# Nanobody substitutions against a PPM-type phosphatase domain-containing protein

The target, a PPM-type phosphatase domain-containing protein: MGIQIDSFIGNRLSNEDYADVFINQQQQLMAVLCDGMGGHNGGEVASRQAVEQLGDLWKTTEITNQDELTSWITTSINRVNAAIYQAGLEQSDLAGMGTTLVAMFCLEKTIIIANVGDSRAYIVNRQHQVEQITEDHSYAHELFLRGEITKQEELNHQQRHMLTRSLGVGRTIEVDLFQKDLTDIRYVFLCSDGLSNNLSESEIVSILNQDTYSKAEKSQALIDQSYKNGSNDNISIVLMDMDQMQEGGS

The starting nanobody, numbered sequentially along its chain: QVQLVETGGGLVQPGGSLRLSCTASGFTFSSYNMYWVRQAPGKGLEWLSGIKASDGETSYARSVKGRFTISRDNAKNTLYLQMNSLQPDDTAVYFCVKPGTYSNDKYYLDYWGQGTQVTVSS

Predicted structure:
């Protein structure tokens, strides 16, 4: 399996990030990473519930085409959203809990990325170019997309921590979907903002191009560099090496 | 049950003033930061102003700084927004918002009032 999962608590009292990988009845892969939020362990509960429930749903599926997959993703993430929302209503110490979700679904020649929140998915092509696939669901990013602030102003915005979408905080949720062709792609990775807010593209490329590193060493090096650069958050990554992958039986 | 009820909206001419009020119930008002946000027709959400529970420190978006003043009266569980020098592009529905509970830096806008319409037109 060409997938490495690493998660580091960092300078926090608990790790509210959670990530895992699941295979369905057709040997098709889903990877998912969630960054939880909420007091009284609510963030830890929300992120774990999201990953495990989506994983349980995935394990029972047989996906035959892309339209079926995108419909399944939207339906299933909304079911998970509703369950987290309901749990927050039923237990006062979980009230207001929520989580980001970023997930990757592998098809034969493409991937589908699903996103809610400010966790991210990236691709790295064989020309060492890094592309962020996802758009952050944060207030500052919405201002940038509306043309009201620059990219630099987004990075330093006073309200940069305000999310505009989060799983479990409302009865329904809008999920962003992205499709990418796997031709010429060397790596795909999912990460929490503890990693992405503290790494440059040049650092990502430099680490991933170290030919003497194993997949596990590359993943750990990305986490270590984020921490060295001053990350104060949980730091998590799911790293996929496309040269070492079996895409649903390829 | 958290409830937030905004009042004080209405029609006003350019250059005019309005004072919005938001009456809160169902939580310990004095313990929470409170925010005003607005949404104009066909536009996205705009965060306007906040006031801290701990020390009453205020903050403002650049679009309203110097014209709007946020305040609170913890004895009356009421949040205020004094709006001066109103212009047509201030036309929007204005919402009082209580943020969600956080264990870290992240937050989201958890409970919203029904909103009050402000229309600035000659």
């Amino acid at each position: 399996m060409g997938i490495q999962i690493d998660s580091f608590i960092g300078n926090r009292l608990s790790n509210e990030d959670y990530a895992d990988v699941f295979i369905n009845q057709q040997q098709q892969l889903m990877a998912v990473l969630c960054d939880g939020m909420g007091g009284h362990n609510g963030g830890e509960v929300a992120s774990r519930q999201a990953v495990e429930q989506l994983g349980d749903l995935w394990k029972t599926t047989e996906i035959t085409n892309q339209d079926e997959l995108t419909s399944w993703i939207t339906t299933s993430i909304n079911r998970v959203n509703a369950a987290i929302y309901q749990a927050g209503l039923e237990q006062s110490d979980l009230a207001g809990m929520g989580t980001t979700l970023v997930a990757m679904f592998c098809l034969e020649k493409t991937i589908i990325i699903a996103n809610v929140g400010d966790s991210r998915a990236y691709i790295v092509n064989r020309q060492h170019q890094v592309e962020q696939i996802t758009e952050d669901h944060s207030y500052a990013h919405e201002l940038f997309l509306r043309g009201e602030i620059t990219k630099q102003e987004e990075l330093n915005h006073q309200q940069r921590h305000m999310l505009t979408r989060s799983l479990g905080v409302g009865r329904t949720i809008e999920v962003d979907l992205f499709q990418k062709d796997l031709t010429d792609i060397r790596y795909v990775f999912l990460c929490s903002d503890g990693l992405s807010n503290n790494l440059s593209e040049s650092e990502i490329v430099s680490i991933l191009n170290q030919d003497t590193y194993s997949k596990a060493e590359k993943s750990q090096a990305l986490i270590d560099q984020s921490y060295k650069n001053g990350s104060n958050d949980n730091i998590s990554i799911v790293l996929m090496d496309m040269d070492q992958m079996q895409e649903g039986g390829s | 049950q958290v409830q937030l009820v905004e009042t004080g909206g209405g029609l006003v001419q350019p250059g005019g003033s309005l004072r919005l009020s938001c009456t809160a119930s169902g939580f310990t008002f004095s313990s929470y930061n409170m925010y005003w946000v607005r949404q104009a027709p066909g536009k996205g959400l705009e965060w306007l102003s906040g006031i801290k529970a701990s020390d009453g420190e205020t903050s403002y978006a650049r679009s309203v700084k110097g014209r709007f003043t946020i305040s609170r009266d913890n004895a009356k569980n009421t949040l205020y927004l004094q709006m001066n020098s109103l212009q047509p592009d201030d036309t929007a529905v204005y919402f009082c918002v209580k943020p969600g509970t956080y264990s870290n830096d992240k937050y989201y806008l958890d409970y919203w009032g029904q909103g009050t319409q402000v229309t600035v037109s000659s």

All structures and outcomes described here come from computation, and none has been measured experimentally.

## Round 1: leucine 109 to phenylalanine

Changing leucine 109 to phenylalanine in the binder's CDR3 loop decreases predicted affinity, so the starting design remains the running best. Leu109 rests against target Met162, whereas the variant cannot be placed reliably on the target. A rigid aromatic ring may be too bulky for this spot.

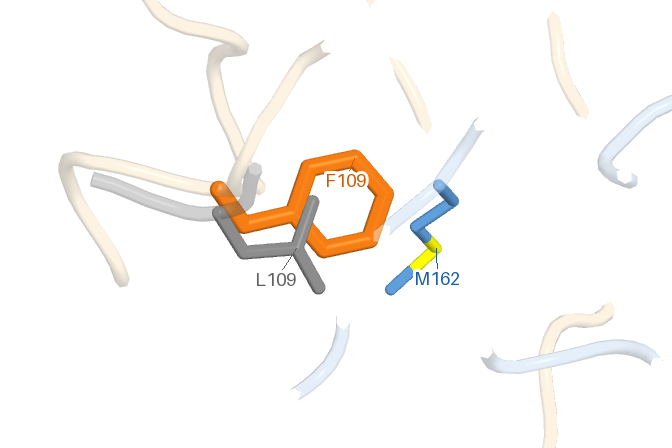
Leucine 109 to phenylalanine beside target Met162, with the old side chain gray, the new one orange and the target blue. Here and below, any dashes link polar atoms that lie close in one sampled model; the text counts only contacts that most of the models share.

## Round 2: proline 99 to alanine, serine 103 to asparagine

Two CDR3 substitutions, proline 99 to alanine and serine 103 to asparagine, together rank better and are carried forward. Neither residue at 99 keeps a stable target contact, and Asn103 gives up the serine's hydrogen bonds to target Glu16 and the Gly38 backbone. Binder Lys106 gains packing against target Met37 and Leu163, while binder Arg62 loses its salt bridge to target Glu153 and binder Asp105 its contact with target His161. Removing the proline might let the loop settle differently, but neither substitution can be credited alone.

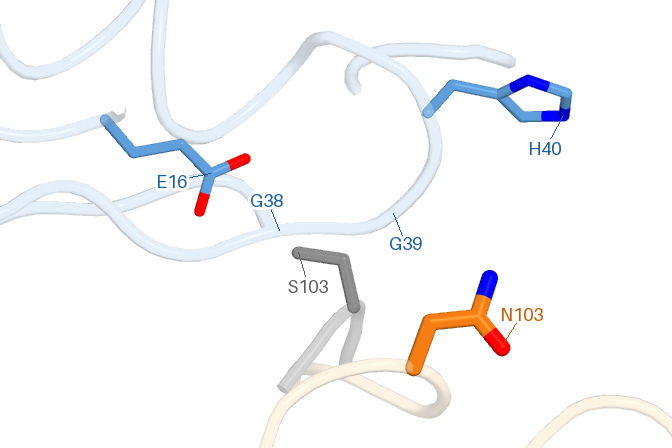
Serine 103 to asparagine, with target Glu16, Gly38, Gly39 and His40.

## Round 3: tyrosine 108 to isoleucine

Tyrosine 108 to isoleucine, in CDR3, brings a large predicted gain and joins the running best. The tyrosine lies against target Met37, Gly96 and Val169 and hydrogen-bonds to the Gly96 backbone. Isoleucine keeps Val169 and otherwise shifts to target Leu163, Thr164, Arg165 and Ser166, while binder Tyr111 gains a hydrogen bond to target Tyr85. A compact, branched side chain seems to fit this stretch better than a long aromatic one.

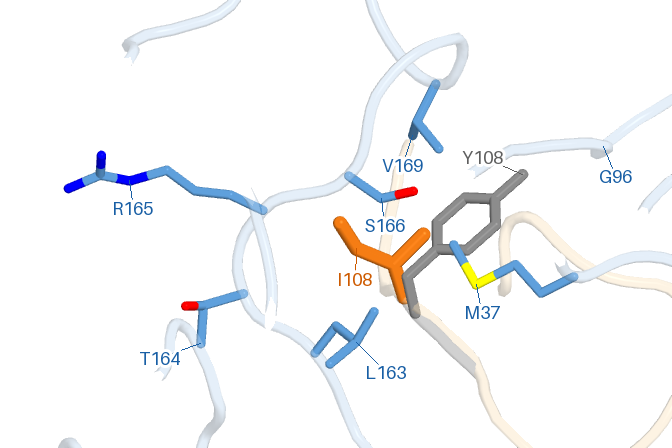
Tyrosine 108 to isoleucine among target Met37, Gly96, Leu163 through Ser166, and Val169.

## Round 4: threonine 101 to asparagine, tyrosine 107 to asparagine

With threonine 101 to asparagine and tyrosine 107 to asparagine, both in CDR3, the design ranks far worse, and the pair is dropped. In the running best, Thr101 touches target Met37. Tyr107 hydrogen-bonds to target Gln159, packs against His161 and Met162, and pairs its backbone with those of His161 and Leu163. The variant has no dependable modelled placement. Losing the ring is a plausible cause, though the two effects are not separated here.

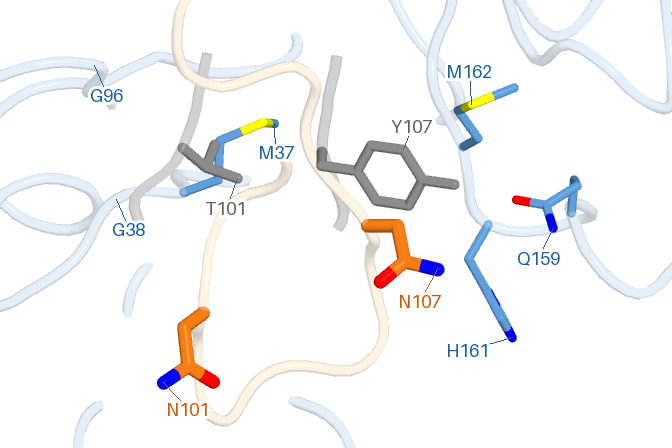
Threonine 101 and tyrosine 107 each to asparagine, with target Met37, Gln159, His161 and Met162.

## Round 5: tyrosine 107 to isoleucine

On its own, tyrosine 107 to isoleucine is computed to be strongly unfavorable and is not kept. The tyrosine's network with target Gln159 and His161 through Leu163 gives way to an uncertain binding arrangement. Isoleucine is hydrophobic but has neither a flat ring nor a hydroxyl, which suggests that hydrophobicity alone is insufficient here.

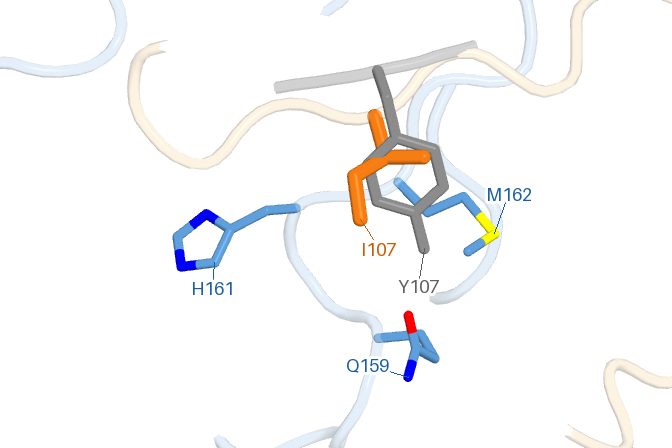
Tyrosine 107 to isoleucine beside target Gln159, His161 and Met162.

## Round 6: glycine 100 to isoleucine

Predicted affinity increases sharply with glycine 100 to isoleucine in CDR3, making this the running best. Glycine only grazes target Gly96 and Met97, while isoleucine packs against Gly96. Binder Tyr102 also gains contact with target Gly38, although binder Ile108 loses target Thr164. The added side chain probably fills empty space and may restrain a flexible part of the loop.

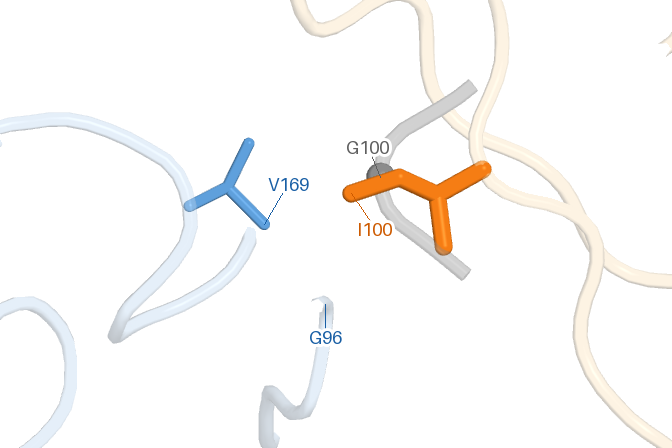
Glycine 100 to isoleucine near target Gly96 and Val169.

## Round 7: lysine 106 to histidine, aspartate 110 to leucine

Combining lysine 106 to histidine with aspartate 110 to leucine in CDR3 gives a predicted loss, and neither is retained. Lys106 forms salt bridges with target Asp118 and Asp193. Histidine keeps the lysine's packing against target Leu163 and adds His161, but replaces the bridges with a hydrogen bond to Asp118. Leu110 sits against target Val169, which the aspartate only brushes, while binder Ile108 loses that contact. A shorter, mostly neutral histidine likely suits the acidic site less well, though Leu110 may share the blame.

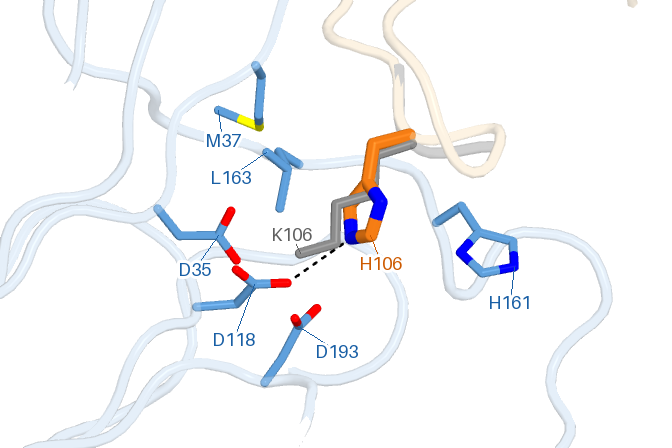
Lysine 106 to histidine among target Asp35, Asp118, His161, Leu163 and Asp193.

## Round 8: asparagine 103 to threonine

Asparagine 103 to threonine, in CDR3, leaves predicted affinity essentially unchanged, and the running best keeps asparagine. Both residues skim target Arg12, Glu16 and Gly38, with threonine also just reaching Gly39. Such light contact is consistent with tolerance for either small polar side chain.

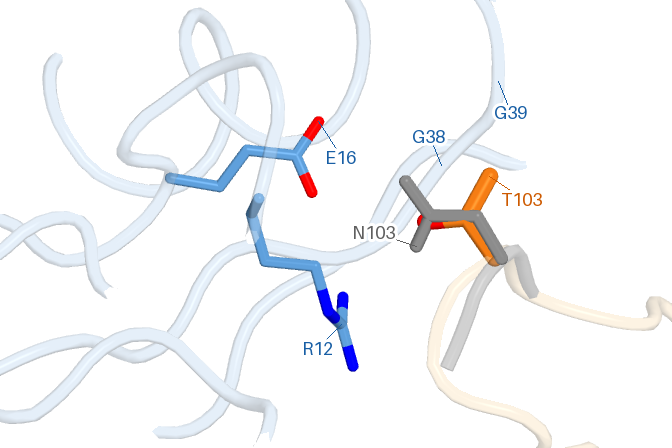
Asparagine 103 to threonine near target Arg12, Glu16, Gly38 and Gly39.

## Round 9: lysine 106 to arginine, tyrosine 107 to proline

A large predicted loss follows lysine 106 to arginine together with tyrosine 107 to proline, so the running best stands. The modelled complex becomes too uncertain to say what replaces the lysine's salt bridges or the tyrosine's contacts. Proline lacks both the aromatic ring and the amide hydrogen used in backbone pairing, which could be enough to explain the loss. Arginine preserves the charge, and its individual effect is unknown.

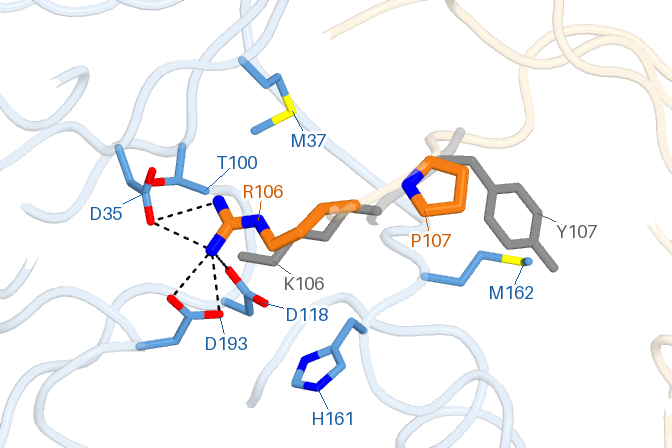
Lysine 106 to arginine and tyrosine 107 to proline, with target Asp35, Asp118, His161, Met162 and Asp193.

## Round 10: asparagine 104 to aspartate

The CDR3 substitution asparagine 104 to aspartate ranks about level with the running best and is not adopted. Asparagine makes only glancing contact with target Arg12, Met37 and Asp233. Aspartate forms a salt bridge with Arg12 but also brings its negative charge close to Asp233, so attraction and repulsion may cancel.

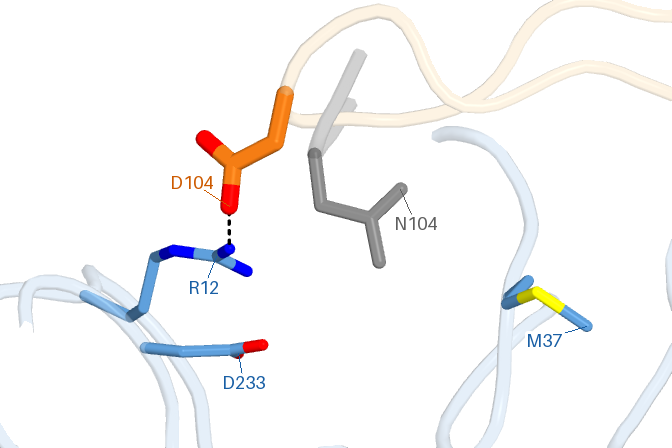
Asparagine 104 to aspartate with target Arg12, Met37 and Asp233.

## Round 11: aspartate 110 to glutamate

Aspartate 110 to glutamate is computed to be roughly neutral, and aspartate stays. Either acid has only marginal contact with target Val169. Binder Ile100 picks up packing against that valine, without an evident benefit.

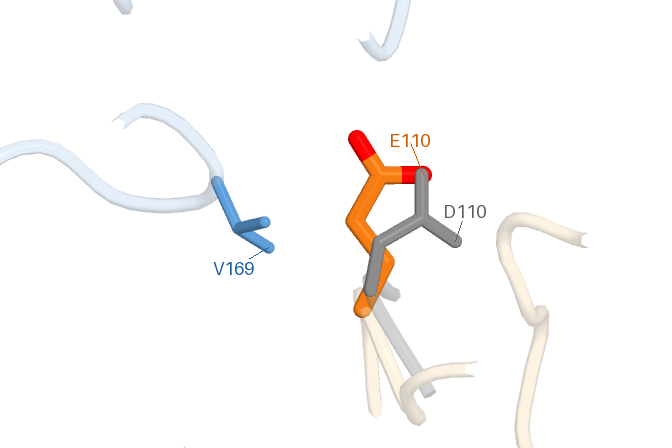
Aspartate 110 to glutamate beside target Val169.

## Round 12: isoleucine 100 to proline

Changing isoleucine 100 to proline decreases predicted affinity steeply, so isoleucine remains. Packing against target Gly96 disappears and proline finds no lasting contact of its own, although binder Lys106 gains one with target Met37. Like glycine, proline probably leaves this space underfilled, and it may also distort the loop.

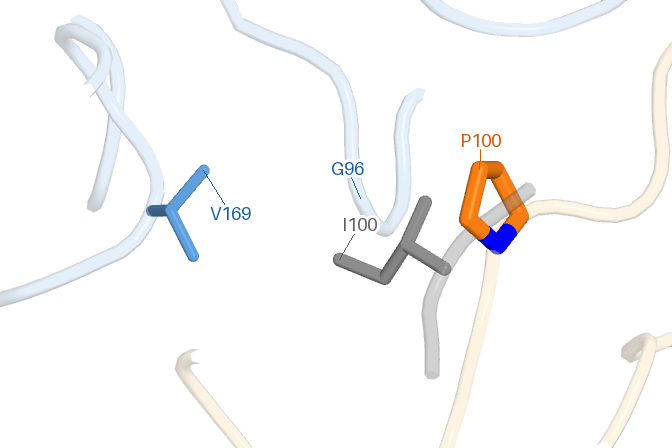
Isoleucine 100 to proline near target Gly96 and Val169.

## Round 13: tyrosine 102 to histidine

Tyrosine 102 to histidine, in CDR3, ranks worse and is set aside. Tyrosine covers target Met37 and Gly38, whereas histidine holds only Met37. Binder Asp105 also loses the contact with target His161 that it has in the running best. The smaller, more polar ring appears to cover this surface less well.

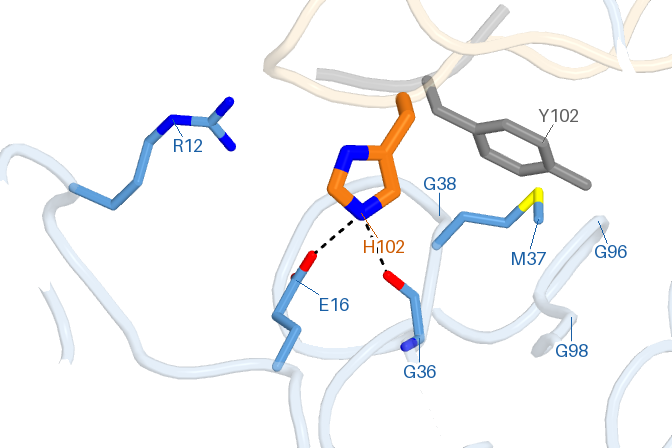
Tyrosine 102 to histidine with target Met37, Gly38 and surrounding residues.

## Round 14: asparagine 104 to tyrosine, leucine 109 to isoleucine

Pairing asparagine 104 to tyrosine with leucine 109 to isoleucine yields no clear predicted gain or loss, and neither is carried forward. Tyr104 turns a faint contact with target Arg12 into packing, Ile109 meets target Met162 as leucine does, and binder Lys106 adds target Met37. Both substitutions look tolerated, although opposing effects cannot be excluded.

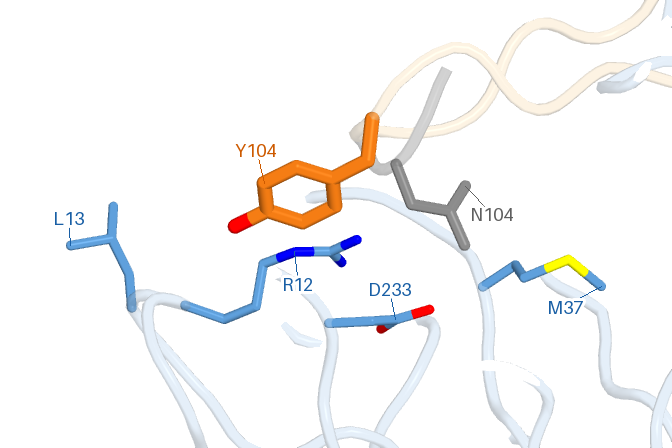
Asparagine 104 to tyrosine near target Arg12, Leu13, Met37 and Asp233.

## The best design

The overall best is the round 6 design, which ranks far better than the start and has a confidently predicted interface. It carries proline 99 to alanine, glycine 100 to isoleucine, serine 103 to asparagine and tyrosine 108 to isoleucine.

Its sequence: QVQLVETGGGLVQPGGSLRLSCTASGFTFSSYNMYWVRQAPGKGLEWLSGIKASDGETSYARSVKGRFTISRDNAKNTLYLQMNSLQPDDTAVYFCVKAITYNNDKYILDYWGQGTQVTVSS

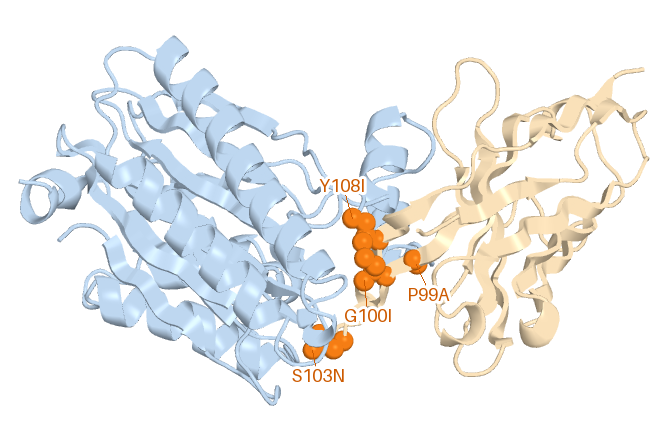
The whole final complex, with the target pale blue, the binder pale orange and side chains that differ from the start as orange spheres.

## What this target wants from a binder

The predictions favor an interface carried by CDR3, with Tyr107 laying its ring and backbone along target His161 to Leu163, and a positive Lys106 reaching target Asp118 and Asp193. They favor branched aliphatic side chains at binder positions 100 and 108, a tyrosine ring at 102 over target Met37 and Gly38, and leucine, or possibly isoleucine, at 109 against target Met162. In the binder's framework, Leu45 and Trp47 add backbone hydrogen bonds to target Arg146 and Tyr139, respectively, though neither position is varied.

Binder positions 103, 104 and 110 appear to accept conservative substitutions, and extra contacts there need not raise predicted affinity. The predictions argue against replacing Tyr107, and against glycine or proline at 100, histidine at 102, tyrosine at 108 and phenylalanine at 109. Removing the charge at 106 also looks unfavorable, although that evidence comes from a paired substitution.